Side-chain changes in a minibinder against a mycobacterial ArsR family regulator

This site on an ArsR family transcriptional regulator from Mycobacteriaceae mixes aromatic and aliphatic surface with charges of both signs and exposed loop backbone. A binder has to cover the nonpolar parts while leaving each polar group with either water or a partner. All structures and effects described here are predictions, with no input from binding measurements.

Target sequence: MEAVLKALSDANRRTLLARLGDRDGQTLKELCADLAMARQSVAKHLEVLEAAGLVTVQWEGRQKLHHLDTGPITELAGELTARWGAPRRHGARLEAGAGNDGDVFVYVIYIRTTPERLWHAITNPGTSLGYLGHAIESDWLKGSTYVWIERGIRFERPQQVVLESDPYQRLAFTYPMPRTPDLDDPGAEHDTTRVSFDIEPGEHQVKLTLVHDGLRPDSITHTLVSGEWPLKLSDLKSGLEQLTAP

Starting binder, 94 residues: SDDDDEEMLEIDLVFTALQRLLKLALREAKKIQEESTDEDTQEIGEMALWAMRLEDLVERMLKEGASLKEIKKVLRQMKKQIMALQEAIRKKRQ

Predicted structure:
């Protein structure tokens, strides 16, 4: 965590990461093109980025190719969000039907899009499959069921229910956690959790807040959720911003 | 170190083997879901989804350089989930 924060604190290093984001697999010479920095300075910055895990190196013959690795950034964002991104508002706990104490995962992301485009990207199965890697089949009426589809597998339980559906503003649904063979709670059949999306328009972008609550603290299911949502939401952001033509 | 390199190689081999088993199990789960929507089939779908999530977690841990101890813990969970999935598929096919 500290190494990544330090690596990102320098504007030149952020510029180098952006260039690798635009075109991966570059040599030092290629990265120096159109930069006002001396080659030796760029090399030192790349060493810092490598040490932080933000750049990896591939040798192709005698060429040293630099590759962007966003994994440490995604991990940092998840840790910061989990630690300080919890909703400051009331009602973070799942109220309907849970009856259990649970932990909360919160992720906040800003996307250069409209509320309507974001809503459709989350709720339209064809679109969400491309951006989020899953599709949800539902009429999105409060009280209706839904089917979750990922990698061709349908996840369909009677406990999968739409809790709130306010177009372009808020979506919430229950998400039953499957029993695991390691039996975090051997007496429970399924933990009922809640996923919610809150969409807040801004001047230049939309703020999306994802809350997944009702999770068991320190469980493998909490680890899975906290690792996967940031990846899915990062891909959603990238996909929607590619479509932000004027 | 040489010990860490050997342990990482073993982890990679186990993960690859589990991925192959998962791929086969997912293929069967999809066929079962095309044939039925009963409670046993819903359970198979649930087990399949969580096996896929454990696979994705291991893949990420390897890419990000998580500790070998942590990777092995998740691999054990992935194996248990795949075995449970295979057993559920076998019972459904009986």
């Amino acid at each position: 965590m500290e190494a990544v924060l330090k690596a990102l604190s320098d504007a030149n290093r952020r510029t180098l990461l952006a260039r690798l984001g635009d075109r991966d697999g570059q040599t030092l010479k290629e990265l120096c093109a159109d930069l006002a920095m001396a080659r030796q300075s760029v090399a030192k910055h790349l060493e810092v980025l490598e040490a932080a895990g933000l750049v990896t190196v591939q040798w192709e013959g005698r060429q040293k190719l630099h590759h962007l690795d966003t994994g440490p950034i995604t991990e940092l964002a998840g840790e910061l969000t989990a630690r300080w991104g919890a909703p400051r508002r009331h009602g973070a706990r799942l109220e309907a039907g849970a009856g259990n104490d649970g932990d909360v995962f919160v992720y906040v992301i800003y996307i250069r899009t409209t509320p309507e485009r974001l809503w459709h990207a989350i709720t339209n199965p064809g679109t969400s499959l491309g951006y989020l890697g899953h599709a949800i089949e539902s009429d999105w009426l409060k009280g209706s069921t839904y089917v979750w589809i990922e990698r061709g597998i349908r996840f369909e339980r009677p406990q999968q229910v739409v809790l709130e559906s306010d177009p372009y503003q808020r979506l919430a649904f229950t998400y039953p956690m499957p029993r695991t063979p390691d039996l975090d709670d051997p007496g429970a059949e399924h933990d009922t959790t809640r996923v919610s999306f809150d969409i807040e328009p801004g001047e230049h972008q939309v703020k999306l807040t994802l809350v997944h609550d009702g999770l068991r603290p320190d469980s493998i299911t909490h680890t899975l959720v906290s690792g996967e949502w940031p990846l899915k939401l990062s891909d959603l952001k990238s996909g929607l911003e590619q479509l932000t033509a004027p | 170190s040489d010990d860490d390199d050997e342990e990482m190689l073993e982890i990679d081999l186990v993960f690859t083997a589990l991925q192959r088993l998962l791929k086969l199990a997912l293929r069967e789960a999809k066929k079962i879901q095309e044939e039925s929507t009963d409670e046993d089939t819903q359970e198979i779908g649930e087990m399949a989804l969580w096996a896929m999530r454990l696979e994705d977690l291991v893949e990420r841990m390897l890419k990000e350089g998580a500790s070998l101890k942590e990777i092995k813990k998740v691999l054990r969970q992935m194996k248990k989930q795949i075995m449970a999935l295979q057993e559920a598929i076998r019972k459904k096919r009986q």

The starting binder lays helix 2 across the site, from target F155 and P178 to L224, while helix 1 meets target I153 and R154. Each mutant is made from the best design so far, called the reference, and compared with it. Changes always refer to the binder, and all residues numbered above 94 are the target's.

(1) With Q33F in helix 1 and R53F in helix 2, predicted affinity falls sharply. Q33 hydrogen-bonds to the backbone of target R154, while R53 pairs with target E150 and hydrogen-bonds to Y175. Phenylalanine can supply none of these polar interactions. The mutant cannot be placed reliably on the target, so its contacts are unknown, as is each change's share of the loss.

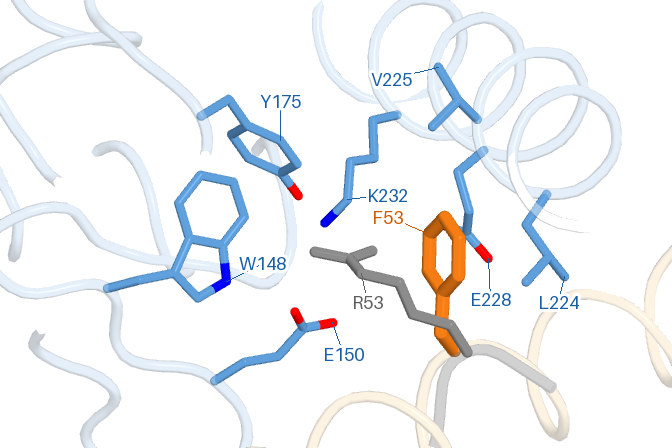
R53F near target E150, Y175 and L224, with the old side chain gray, the new one orange and target residues blue. Throughout, dashed lines are the polar contacts of just the one model drawn; the text counts only contacts that most of the models share.

(2) W50E, in helix 2, is predicted to be harmless but brings no gain and is not kept. The tryptophan lies against target M177, P178 and L224. In a shifted pose, glutamate retains P178 and engages both the charge and the backbone of R179, which may offset the lost nonpolar contact.

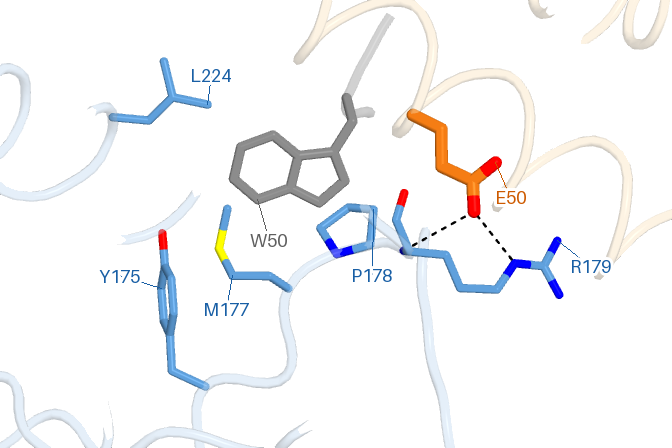
W50E beside target M177, P178, R179 and L224.

(3) The mutant combining Q33I with E64K, in helix 2, is predicted to bind much more tightly and becomes the reference. I33 gives up the bond to target R154 and only grazes I153. E64 has no lasting partner, whereas K64 forms a salt bridge with target E75. The binder repositions, losing helix 1 contacts while its Q42 gains a bond to the target E156 backbone and its E46 pairs with R179. Either the charge reversal or the release of helix 1 could drive the gain.

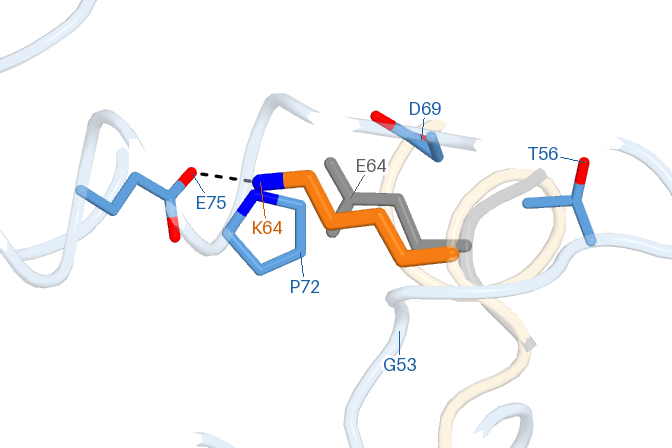
E64K near target D69, P72 and E75, with the old binder laid onto the new pose.

(4) E46Y and R60Y, both in helix 2, are together predicted to be very harmful. Y46 reaches target M177 and P178 and bonds to the loop backbone, but forfeits the glutamate's salt bridges with R157 and R179. Y60 loses the arginine's contact with target L231. Lost charge pairing or the bulk of the rings may outweigh the new bonds.

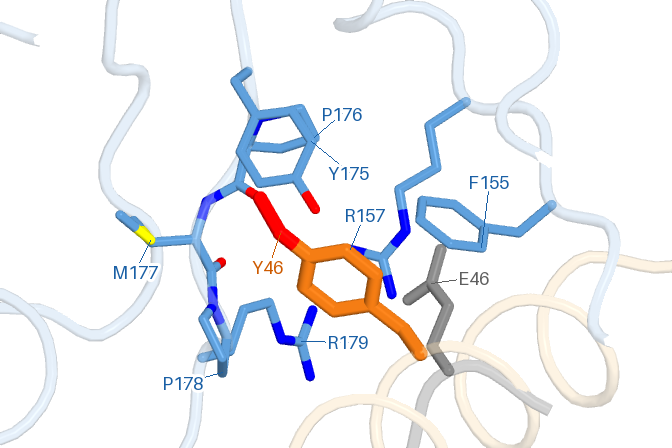
E46Y among target F155, R157, P176, M177 and P178.

(5) Predicted affinity falls steeply with K73T, in helix 3. The lysine rests against target I220 and pairs with D184, and threonine holds on to neither. The position appears to need reach and a positive charge, although contacts made by binder E46 and R53 also lapse.

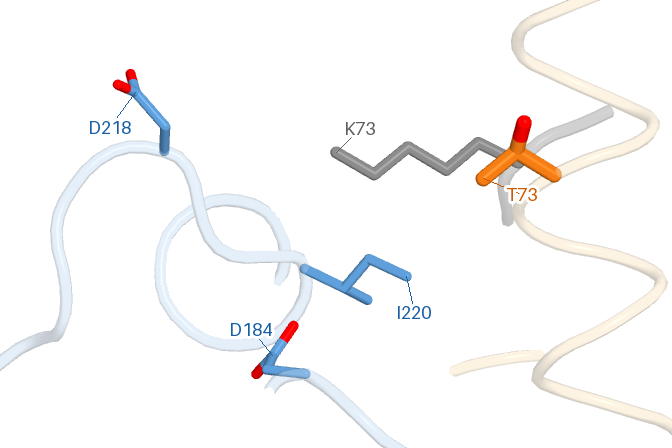
K73T with target D184, D218 and I220.

(6) E46I with R60H leaves predicted affinity about level, and the reference stands. Isoleucine trades the salt bridges to target R157 and R179 for nonpolar contact with M177 and P178, while H60 lets go of L231. Binder E43 and E39 pick up the two arginines, which may explain why the charge at 46 is dispensable here.

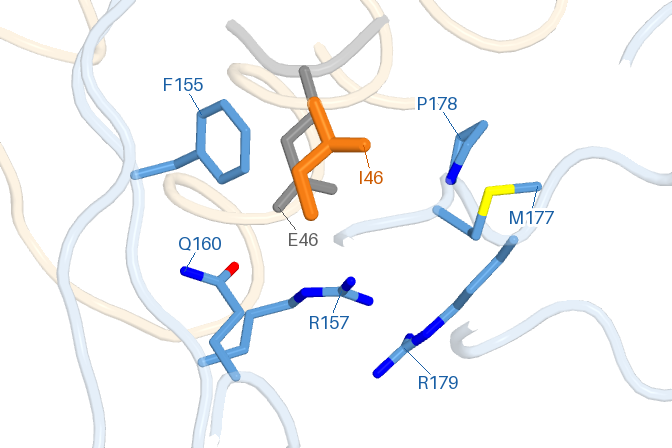
E46I among target F155, R157, M177, P178 and R179.

(7) The Q42M mutant, altered in helix 2, is predicted to bind much more weakly. Methionine still touches target E156 but cannot reproduce the amide's hydrogen bond to its backbone. Links from binder E46 to target R179 and from binder Q81 to target T180 also disappear, suggesting that the glutamine helps align this end of the interface.

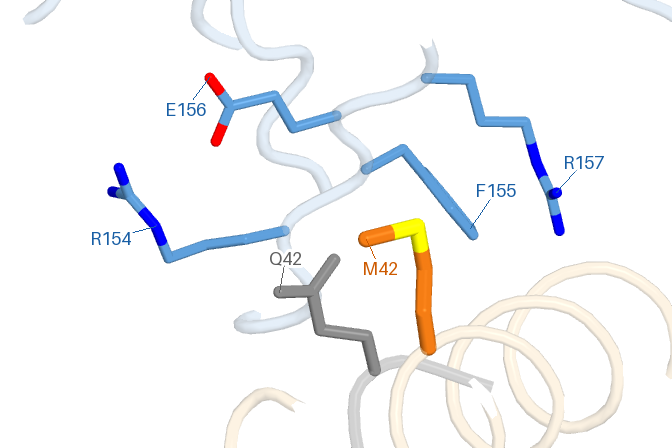
Q42M beside target F155, E156 and R157.

(8) D5H, near the start of helix 1, is predicted to be strongly harmful. Neither side chain has a persistent target contact, and the only difference elsewhere is an added salt bridge from binder R53 to target E150. The contacts do not explain this result.

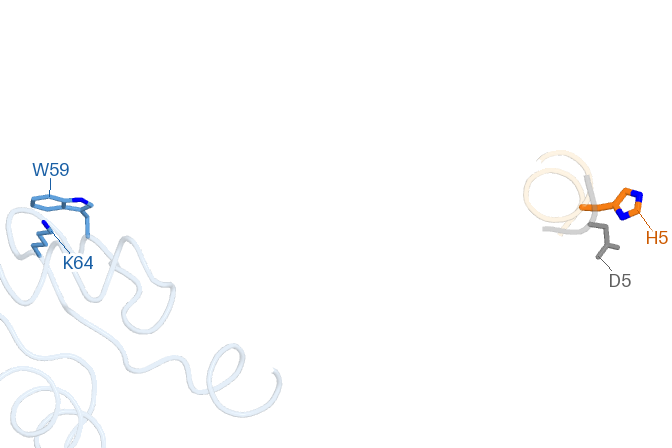
D5H with target W59 and K64.

(9) When Q42R is paired with M52W in helix 2, predicted affinity falls a long way. W52 keeps the contact with target R151 and adds I153, but R42 leaves F155 and merely brushes E156. Loss of the backbone hydrogen bond is a plausible cause, as with Q42M, though a cost from the tryptophan cannot be excluded.

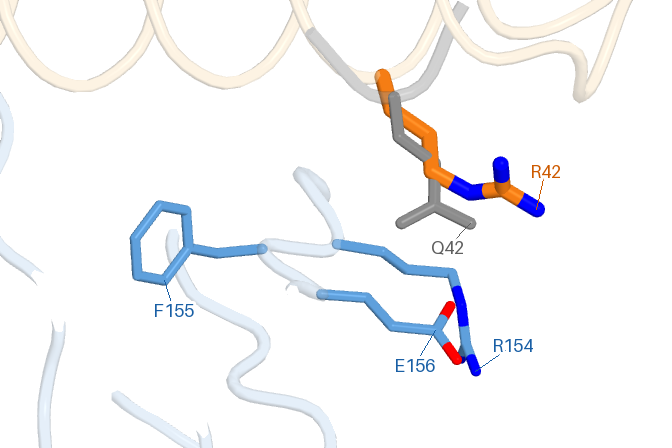
Q42R beside target R154, F155 and E156.

(10) The mutant carrying R53W and K73Y is predicted to bind far more weakly. W53 spreads over target W148, Y175 and P176 and hydrogen-bonds to E150, but lacks the arginine's salt bridge with E228. Y73 keeps target I220 and loses D184, and the binder shifts. Broader aromatic contact seems a poor exchange for two positive charges facing acidic residues.

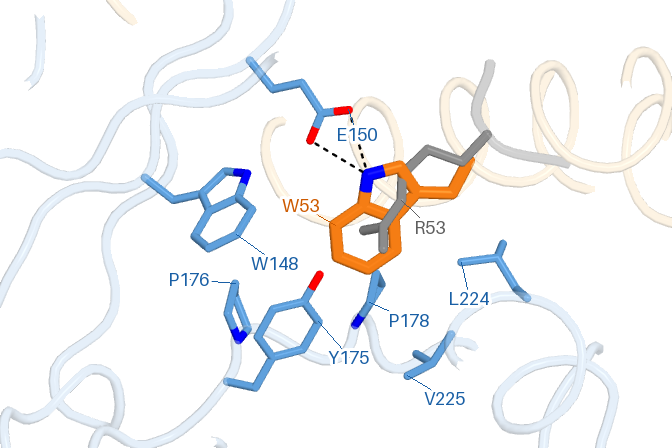
R53W among target W148, E150, Y175, P176 and L224.

(11) Q42H together with K73R is predicted to be harmful. R73 preserves the lysine's contacts with target D184 and I220 and adds a bond to the D218 backbone. H42 loses the bond to target E156 and only skims R154. Position 42 is thus the likelier source of the loss, although the pair does not isolate it.

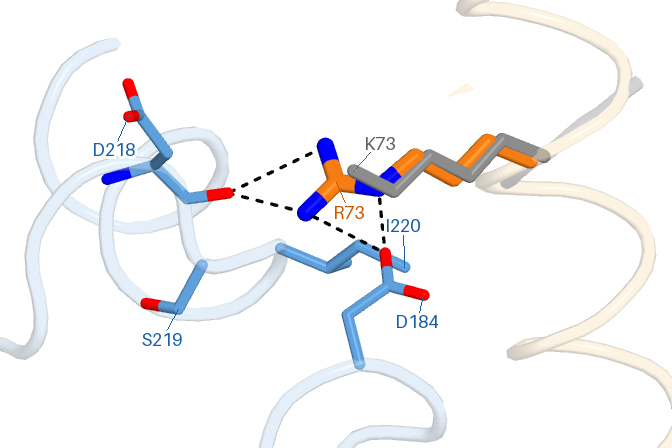
K73R with target D184, D218 and I220.

(12) With L57W, in helix 2, predicted affinity falls sharply. Leucine fits against T223 and L224 on a target helix, whereas tryptophan meets G227 instead. The pose moves and binder R53 also loses L224, so the indole is probably too large for this close meeting of helices.

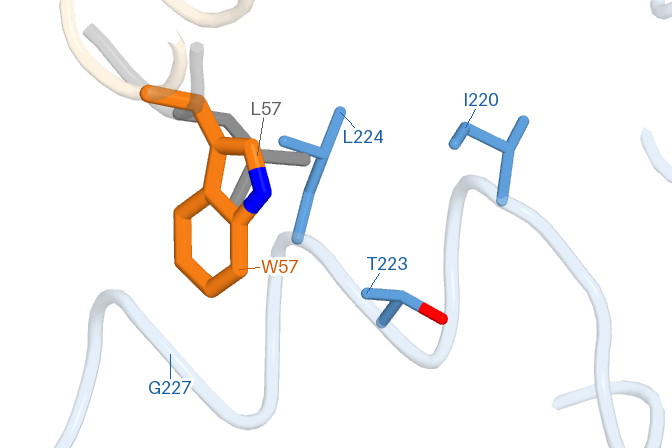
L57W against target T223, L224 and G227.

(13) R53P and K63E, both in helix 2, are jointly predicted to be very harmful. In the reference, R53 engages target Y175, L224 and E228, while K63 has no regular partner. No dependable model of the mutant complex emerges. Proline removes the arginine's polar groups and may distort the helix, but the charge reversal could also contribute.

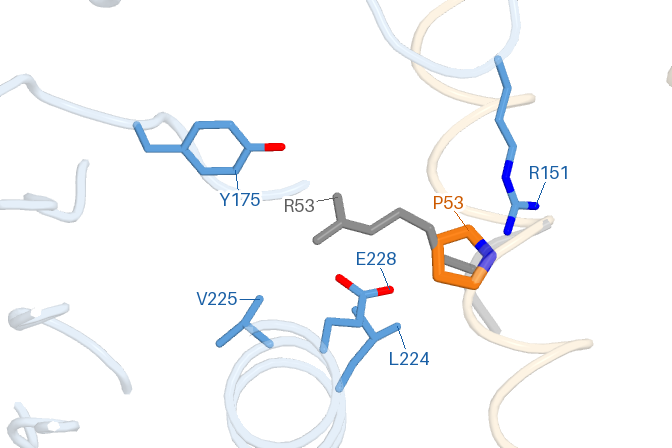
R53P near target Y175, L224 and E228, with the mutant laid onto the earlier design's pose.

(14) Combining R53L with R76P, in helix 3, gives a mutant predicted to bind much more weakly. L53 keeps target L224 but loses Y175 and E228, and P76 drops a marginal contact with L183 as the binder moves. Nonpolar contact alone may be insufficient at 53, though a proline within helix 3 is another possible cause.

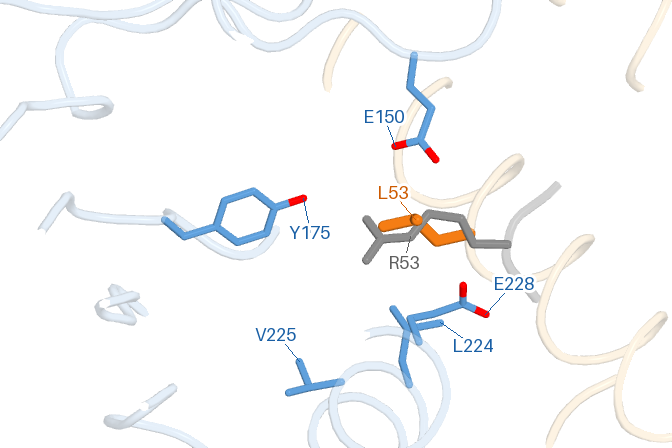
R53L among target E150, Y175, L224 and E228.

(15) With E46V, predicted affinity rises, and this mutant becomes the reference. Valine gives up the salt bridges to target R157 and R179 and sits against F155, R157, M177 and P178, while binder E39 pairs with R179. A compact nonpolar group seems to suit this patch. Isoleucine touches the same residues in mutant 6 without a gain, which could reflect either its extra bulk or the accompanying R60H.

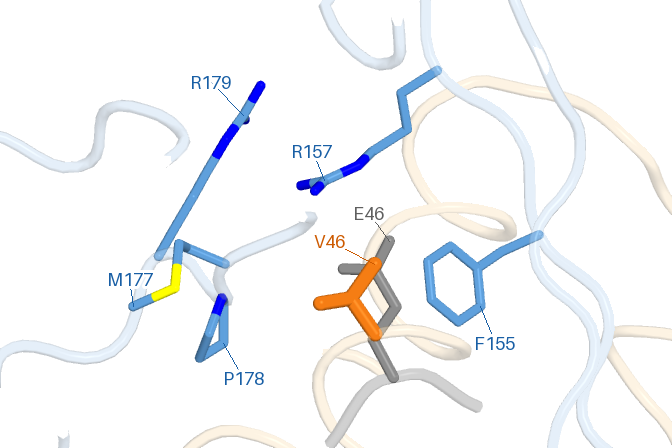
E46V among target F155, R157, M177 and P178.

(16) V46M with W50I is predicted to be strongly harmful. M46 loses the valine's contact with target R157, and I50 keeps M177, P178 and L224 but no longer spans to Y175 and T221. Binder R53 also loses its salt bridge with target E150. Reduced coverage at 50, without the polar compensation seen in W50E, may be responsible, as may the longer side chain at 46.

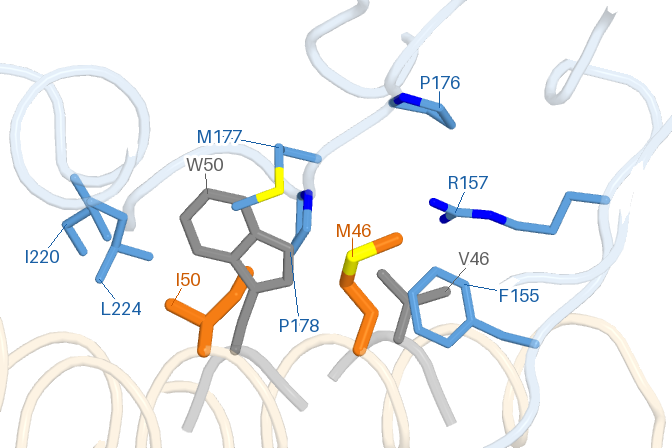
W50I and V46M with target F155, R157, M177, P178 and L224.

The best design overall is mutant 15, which carries Q33I, E46V and E64K and is predicted to bind much more tightly than the start, with a confidently modelled interface.

Final sequence: SDDDDEEMLEIDLVFTALQRLLKLALREAKKIIEESTDEDTQEIGVMALWAMRLEDLVERMLKKGASLKEIKKVLRQMKKQIMALQEAIRKKRQ

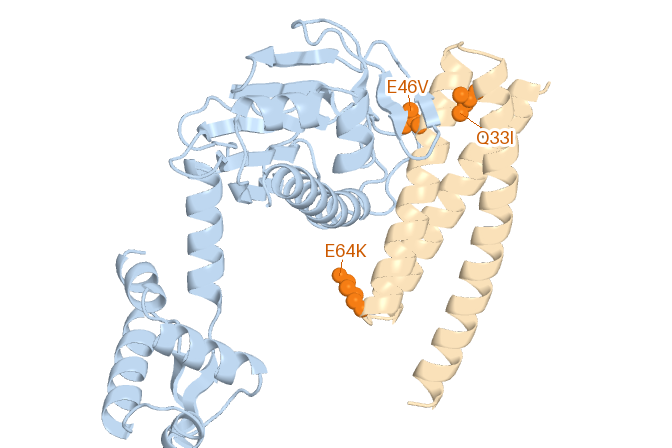
The whole final complex, with the target pale blue, the binder pale orange and side chains that differ from the start as orange spheres.

The predictions favor a binder whose helix 2 covers the nonpolar surface with well-sized side chains: valine at 46 against target F155 and P178, leucine at 57 against T223 and L224, and tryptophan at 50 between them, although glutamate at 50 is tolerated in the starting design. Around these, they favor glutamine at 42 for the target E156 backbone, glutamates at 39 and 43 for R157 and R179, and a long cation at 73 in helix 3 for D184. Arginine at 53 suits target E150, Y175 and E228, though it is never changed alone, and binder I33 and K64 are likewise supported only as a pair. The predictions disfavor a bulky ring at 57, replacement of the amide at 42, and mutants that remove the charge at 53 or 73 or put proline into a helix. Reaching more of the target brings no predicted benefit when these polar interactions are given up in exchange.